The binder covered a surface of the archaeal large ribosomal subunit protein eL30 where a loop bearing proline and phenylalanine lies beside a strand with two tyrosines. Lysines and a glutamine give this partly hydrophobic patch a polar, positively charged border.

Target sequence: MNREDIRKELKKILNTGKVYYGVKQARKAIDRGEAKLIIVADNCPEKEEVQNWNIPKIMFDGDGIELGALCGKPFNVSVLTIVDEGEGRLLRMVK

Starting minibinder, 64 residues: NEEEEEMSLETLIRKLIRNLRYYIRLKKKIEEEGEEAEEEEIDELEMSRRFIITLIRRIARKLA

Backbone model:
Amino acid sequence: MNREDIRKELKKILNTGKVYYGVKQARKAIDRGEAKLIIVADNCPEKEEVQNWNIPKIMFDGDGIELGALCGKPFNVSVLTIVDEGEGRLLRMVK
Amino acid sequence: NEEEEEMSLETLIRKLIRNLRYYIRLKKKIEEEGEEAEEEEIDELEMSRRFIITLIRRIARKLA
């Protein structure tokens, strides 16, 4: 699985699915049972907490600034929570 | 003591300007929405604000 494939599927998810940005929203989504998949920036400060979550995870090949840019945000995004993949097919890549 | 990949001062300033513009635009949108503003938008404003502060701190260190 290469970097380009992950980014392509993330774009589909961002355009056709539902996501939340940041660790705070990720915690809430997990508590509500909405979180399907977590994308983690390679420099996420909360890596240990994130690793302990019982949600499938993909380590993004880039820092939080790159992940933010992919999402169309000019700020750092350390964690991206996927609630609905829409037309994206990323969850199968972790199984 | 740790080697880290540093953004140039020019890059930091450019990112700061873009983030300030984004922050102002988002804040105005949230104000126009009033009580209808979503929690996610308010949280996004906080994320933007925190990054602006980070950029300011990094710029200050480079100017020292």
């Amino acid at each position: 699985m290469n970097r380009e494939d992950i980014r392509k599927e993330l774009k589909k998810i961002l355009n056709t699915g539902k996501v939340y940005y940041g660790v705070k929203q990720a915690r809430k989504a997990i508590d509500r049972g909405e979180a399907k998949l977590i994308i983690v920036a390679d420099n996420c400060p909360e890596k240990e907490e994130v690793q302990n979550w019982n949600i499938p995870k993909i380590m993004f090949d880039g820092d939080g600034i790159e992940l933010g840019a992919l999402c169309g945000k000019p700020f750092n995004v350390s964690v991206l929570t996927i609630v609905d993949e829409g037309e994206g097919r990323l969850l199968r890549m972790v199984k | 003591n740790e080697e880290e990949e540093e953004m140039s001062l020019e890059t930091l300033i450019r990112k700061l300007i873009r983030n300030l513009r984004y922050y102002i635009r988002l804040k105005k949108k949230i104000e126009e929405e009033g009580e209808e503003a979503e929690e996610e938008e308010i949280d996004e404003l906080e994320m933007s604000r925190r990054f602006i502060i980070t950029l300011i701190r990094r710029i200050a260190r480079k100017l020292a």

All structures and outcomes here were computed, and none was checked by experiment.

In the starting model, Arg18, Asn19 and Tyr22 of the binder's first helix gathered around target Pro74. On its second helix, Glu44, Met47, Ser48 and Phe51 surrounded target Phe75, while Glu39, Glu40 and Asp43 faced target Tyr20, Lys24, Gln25 and Lys28. Each variant was made from the incumbent, the best design so far, and its changes were kept only if it outperformed that design.

## Variant 1: E4N, E46D

With E4N and E46D, the modelled interaction got stronger. Neither binder position, one in a loop and one in the second helix, had a steady target contact before or after, so the contacts do not explain the gain. This variant became the incumbent.

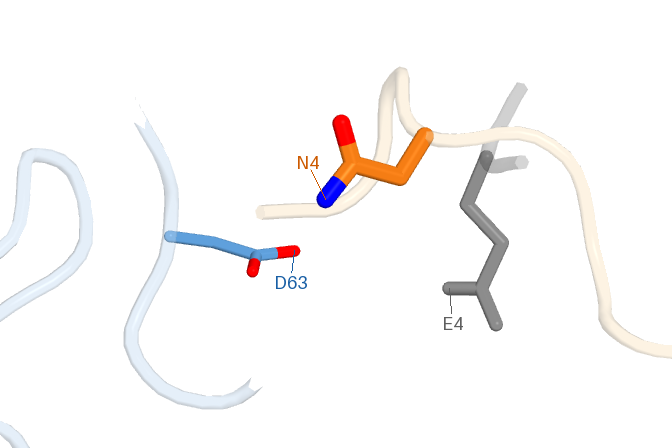
E4N near target Asp63, with the old binder overlaid on the new pose (old side chain gray, new orange, target residues blue). Throughout, dashed lines are the polar contacts of just the one model drawn; the text counts only contacts that most of the models share.

## Variant 2: E39D, D43G

E39D with D43G was predicted to diminish binding sharply. Binder Glu39 had formed a salt bridge with target Lys28, whereas Asp39 paired with target Arg32. Gly43 gave up the aspartate's packing against target Lys24 and Gln25, and binder Arg49 and Arg50 now lay near Lys24. Lost packing, charge repulsion and glycine's poor helix propensity may all have contributed.

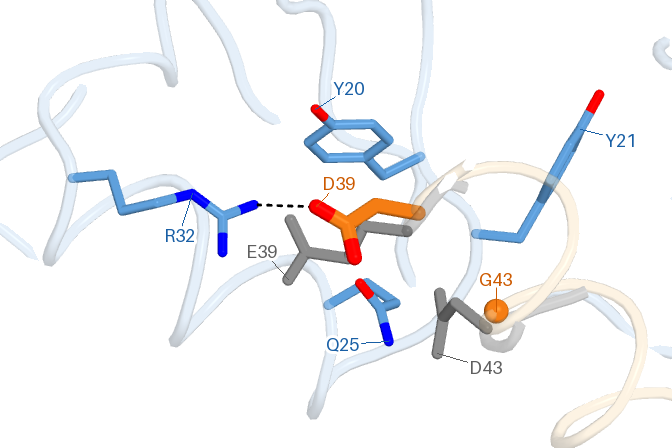
E39D and D43G near target Tyr20, Tyr21, Gln25 and Arg32, with the old binder overlaid.

## Variant 3: E44L, S48R

The variant carrying E44L and S48R greatly underperformed in silico and could not be placed reliably on the target. Leucine removed the charge behind binder Glu44's salt bridge to target Lys73, and arginine was probably too bulky where binder Ser48 had rested against target Phe75.

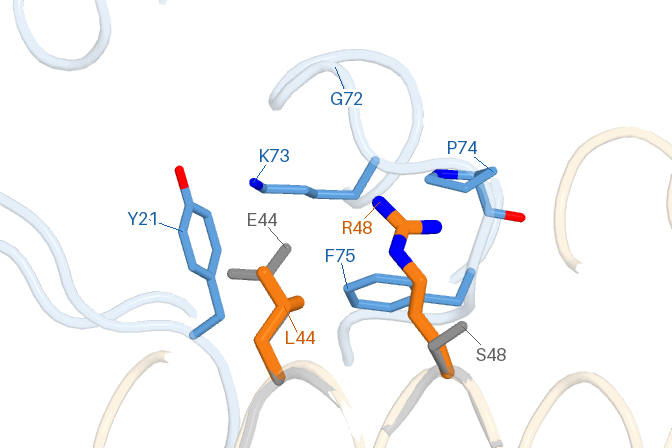
E44L and S48R laid onto the earlier pose, near target Lys73, Pro74 and Phe75.

## Variant 4: R18K, N19D

R18K and N19D made the modelled interaction much weaker. Both first-helix positions still touched target Pro74, but binder Asn19's hydrogen bond to that residue's backbone disappeared. An amide can donate a hydrogen bond to a backbone carbonyl and a carboxylate cannot, which plausibly explains the loss, although R18K may have contributed.

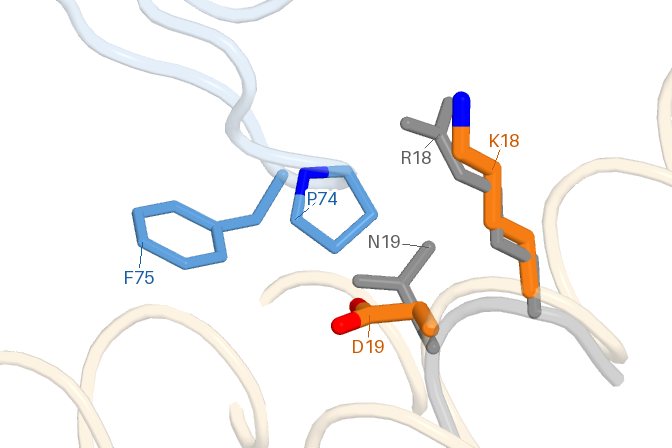
N19D and R18K beside target Pro74 and Phe75.

## Variant 5: D43L, F51W

Combining D43L with F51W was predicted to diminish binding greatly, and no dependable pose emerged. Binder Phe51 had fitted against target Ile65, Pro74, Phe75 and Asn76, a site that may not admit tryptophan's larger ring. Leucine also removed a binder carboxylate beside target Lys24.

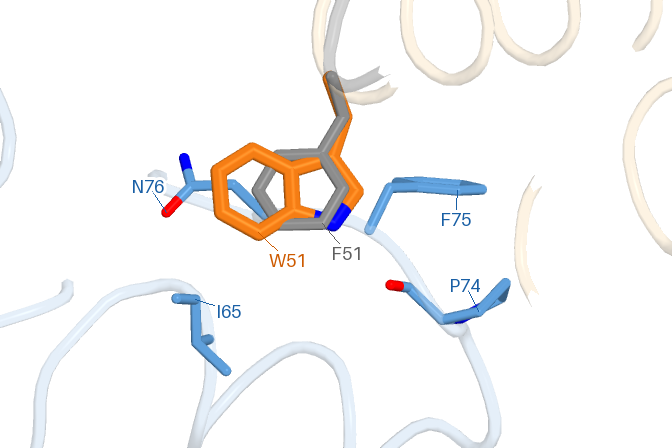
F51W laid onto the earlier pose, among target Ile65, Pro74, Phe75 and Asn76.

## Variant 6: E44K, M47S

After E44K and M47S, the modelled interaction was far weaker and the binder's placement uncertain. Binder Met47 had lain across target Tyr21, Gly22 and Phe75, a span that serine is probably too short to fill. Binder Lys44 would also face target Lys73, turning an attraction into a likely repulsion.

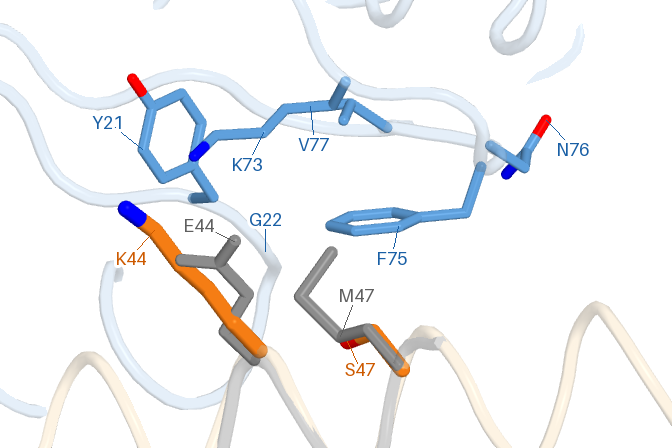
M47S and E44K on the earlier pose, near target Tyr21, Gly22, Lys73 and Phe75.

## Variant 7: N19T, S48R

N19T plus S48R underperformed in silico by a wide margin, leaving no trustworthy pose. Short, branched threonine may not reach the backbone of target Pro74 as binder Asn19 did, and arginine again risked crowding target Phe75.

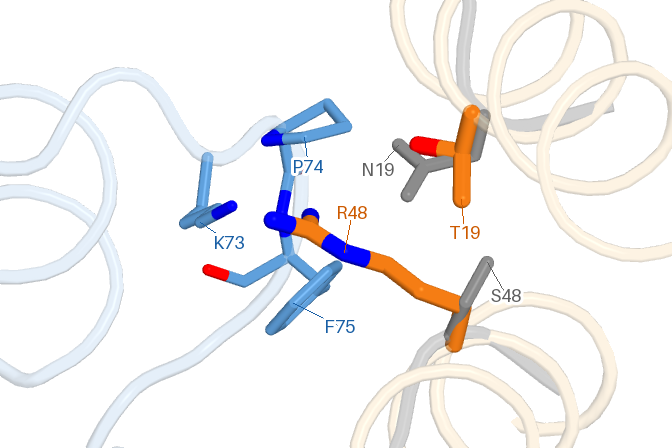
N19T and S48R on the earlier pose, beside target Lys73, Pro74 and Phe75.

## Variant 8: E39L, M47A

Predicted binding diminished steeply with E39L and M47A. The new contacts could not be established, but leucine cannot reproduce binder Glu39's salt bridge to target Lys28, and alanine would probably leave a gap between target Tyr21 and Phe75.

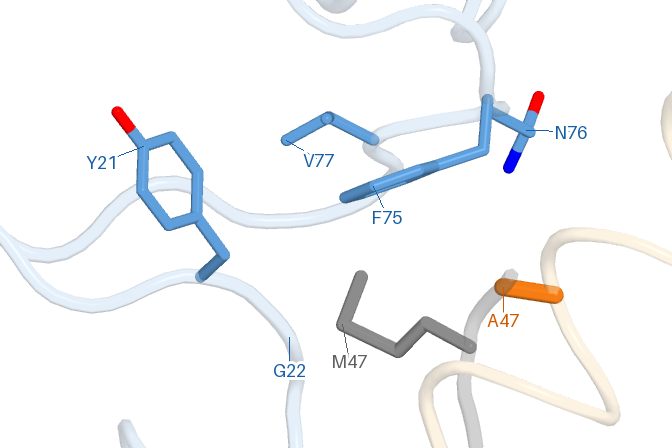
M47A with target Tyr21, Gly22, Phe75, Asn76 and Val77.

## Variant 9: R18K, M47S

Pairing R18K with M47S left the modelled interaction much weaker, with no settled binding mode. Lysine preserved the charge of binder Arg18, which had touched target Pro74. Losing methionine's hydrophobic reach seems the more drastic change, but both had appeared in earlier losing pairs and neither was isolated.

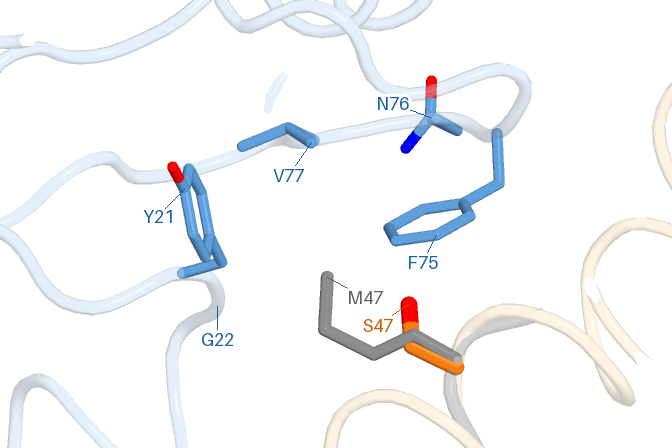
M47S laid onto the earlier pose, facing target Tyr21, Gly22 and Phe75.

## Variant 10: E32A, E40Q

E32A and E40Q left predicted binding essentially unchanged, and the incumbent stayed. Binder position 32 had no steady target contact either way, and Gln40 lay against target Tyr20 as Glu40 had, suggesting that neither negative charge was essential. Binder Glu44 lost its packing against target Lys73 without an evident net cost.

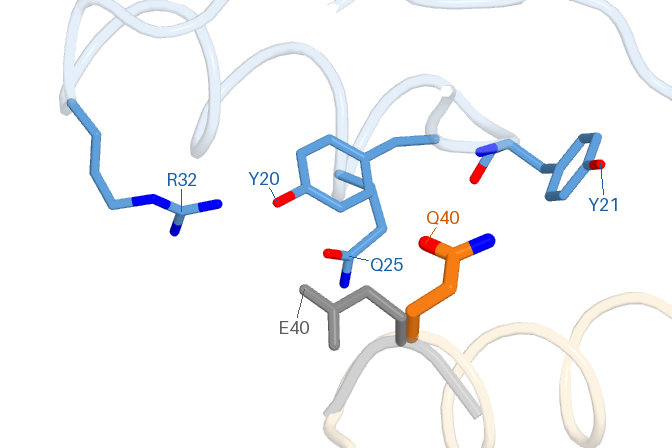
E40Q near target Tyr20, Tyr21, Gln25 and Arg32.

## Variant 11: E40G, M47Y

With E40G and M47Y, the design heavily underperformed in silico, and its position on the target was unresolved. Glycine removed the binder side chain that had met target Tyr20. A rigid tyrosine ring may also have fitted poorly where flexible methionine had approached target Gly22.

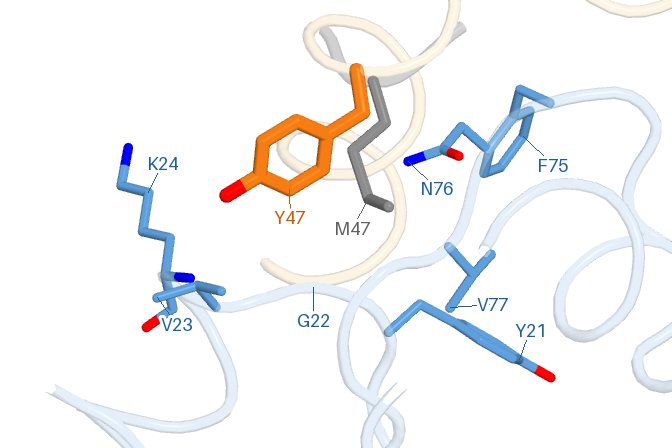
M47Y on the earlier pose, near target Tyr21, Gly22, Lys24 and Phe75.

## Variant 12: E39D, E40Y

E39D with E40Y was predicted to boost binding. The shorter binder Asp39 stopped packing against target Lys28 but kept the salt bridge and added a hydrogen bond to target Gln25. Binder Tyr40 covered Gln25 as well as target Tyr20, as a broad aromatic ring can. Closer engagement of this edge probably helped, though neither change can be credited alone. Both were carried into the new incumbent.

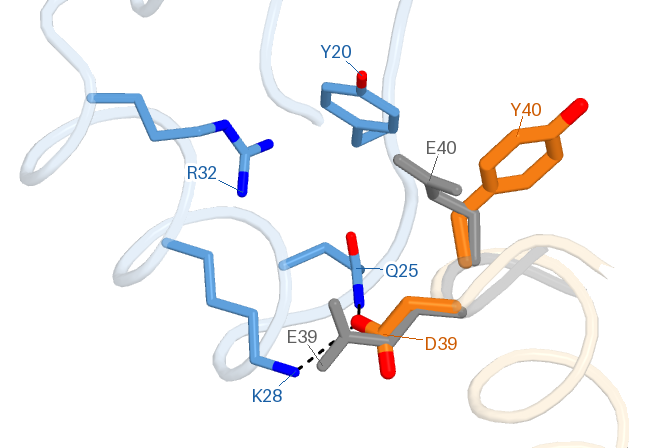
E39D and E40Y with target Tyr20, Gln25, Lys28 and Arg32.

## Variant 13: N4W, D43Y

The modelled interaction became far weaker with N4W and D43Y, and no reliable complex was obtained. Binder Asn4 had made no steady target contact, so suspicion falls on position 43, where a bulky neutral ring replaced a small acid next to target Lys24 and Gln25.

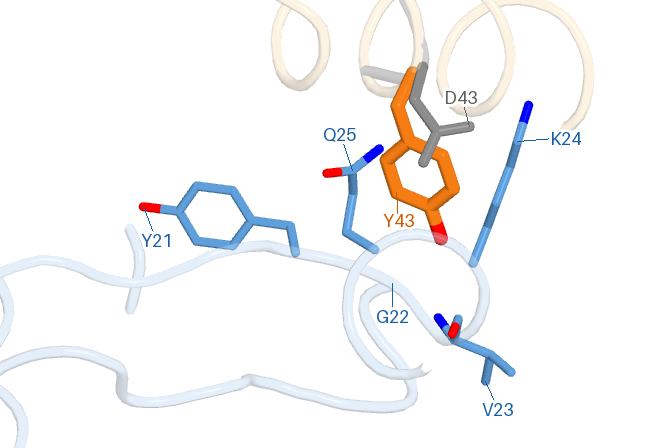
D43Y laid onto the earlier pose, alongside target Tyr21 through Gln25.

## Variant 14: Y40M, F51L

Y40M and F51L together greatly underperformed in silico. Binder Met40 still met target Tyr20 and Gln25, but Leu51 reached only target Phe75, losing Ile65, Pro74 and Asn76. Binder Glu44 also stopped packing against target Lys73. New contacts from binder Asp43 to target Lys24 and binder Met47 to target Val77 did not compensate. The missing phenyl ring seems the likeliest cause.

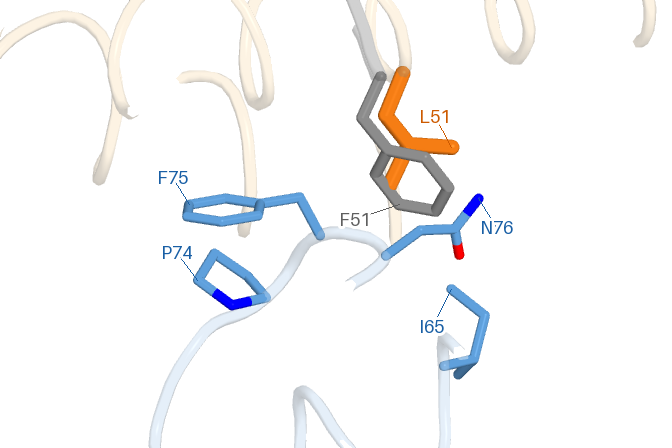
F51L with target Ile65, Pro74, Phe75 and Asn76.

## Variant 15: Y40G, S48M

Y40G and S48M were predicted to diminish binding severely, and the pose was uncertain. Glycine stripped away the ring covering target Tyr20 and Gln25 and may have loosened the binder's helix. Methionine probably needed more room than serine beside target Phe75.

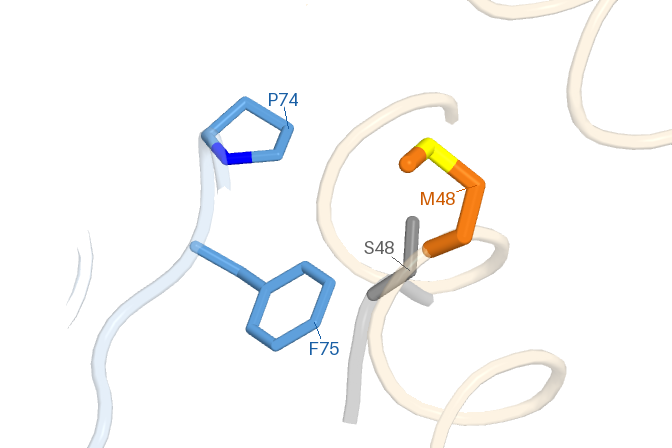
S48M next to target Pro74 and Phe75.

## Variant 16: N1F, Y22K

Introducing N1F and Y22K made the modelled interaction much weaker, with no credible placement. Binder Asn1 had no steady target contact, whereas Tyr22 had hydrogen-bonded to target Lys73 and rested on Pro74 and Phe75. Trading that ring for a positive charge near Lys73 was probably the costlier change.

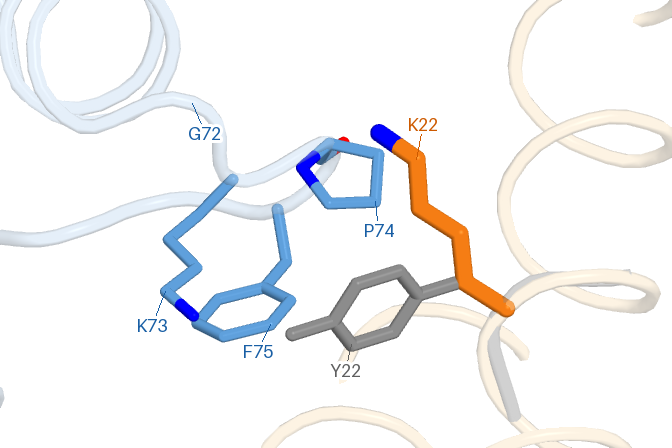
Y22K on the earlier pose, beside target Gly72, Lys73, Pro74 and Phe75.

## Variant 17: K15V, M47W

The K15V and M47W variant underperformed badly in silico, and its contacts could not be assigned. Binder Lys15 had only grazed target Ile65, so the likelier problem was fitting tryptophan into methionine's place against target Tyr21, Gly22 and Phe75.

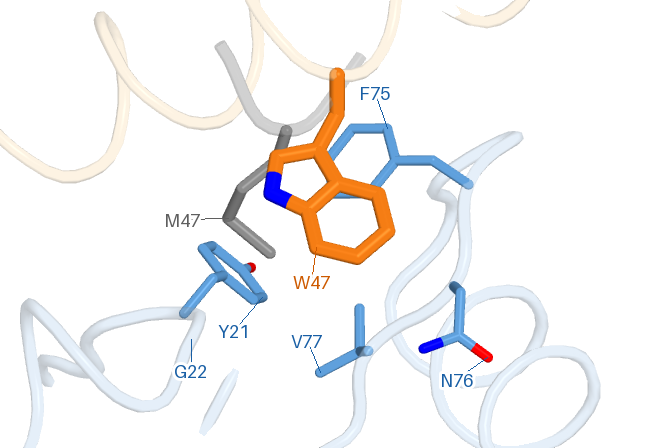
M47W among target Tyr21, Gly22, Phe75, Asn76 and Val77.

## Variant 18: Y40E, F51Y

Y40E with F51Y sharply diminished predicted binding and gave no dependable pose. Restoring binder Glu40 removed the ring that had lain on target Tyr20 and Gln25. Tyrosine at binder position 51 added a hydroxyl that may have been crowded or left without a partner near target Ile65 and Asn76.

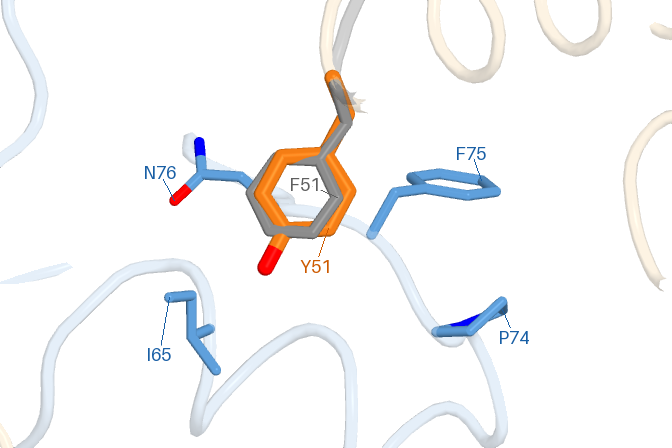
F51Y on the earlier pose, among target Ile65, Pro74, Phe75 and Asn76.

## The best design

Variant 12 was the best overall. It carried E4N, E39D, E40Y and E46D and far outperformed the starting design in silico.

Final sequence: NEENEEMSLETLIRKLIRNLRYYIRLKKKIEEEGEEAEDYEIDELDMSRRFIITLIRRIARKLA

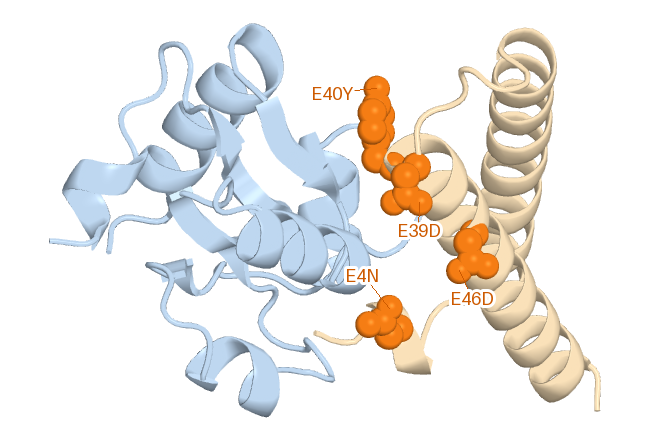
The final complex, with the target pale blue, the binder pale orange and side chains that differ from the start as orange spheres.

## What the target wants

Because changes came in pairs, preferences at single positions are inferences. The predictions favored a close fit around target Phe75, built from a flexible methionine at binder position 47, a small serine at 48 and phenylalanine at 51. From the binder's first helix, Asn19 supplied a hydrogen bond to the backbone of target Pro74, supported by Arg18 and the ring of Tyr22.

At the border, the predictions favored acids at binder positions 39, 43 and 44, facing target Lys28, Lys24 and Lys73 respectively. Asp39 together with aromatic Tyr40 served best near target Tyr20 and Gln25. The models argued against shrinking binder Met47 or making it aromatic, enlarging Ser48, or replacing Asn19, Tyr22 or Phe51. They also disfavored glycine in the contacting helix and the loss of any acid facing those three target lysines.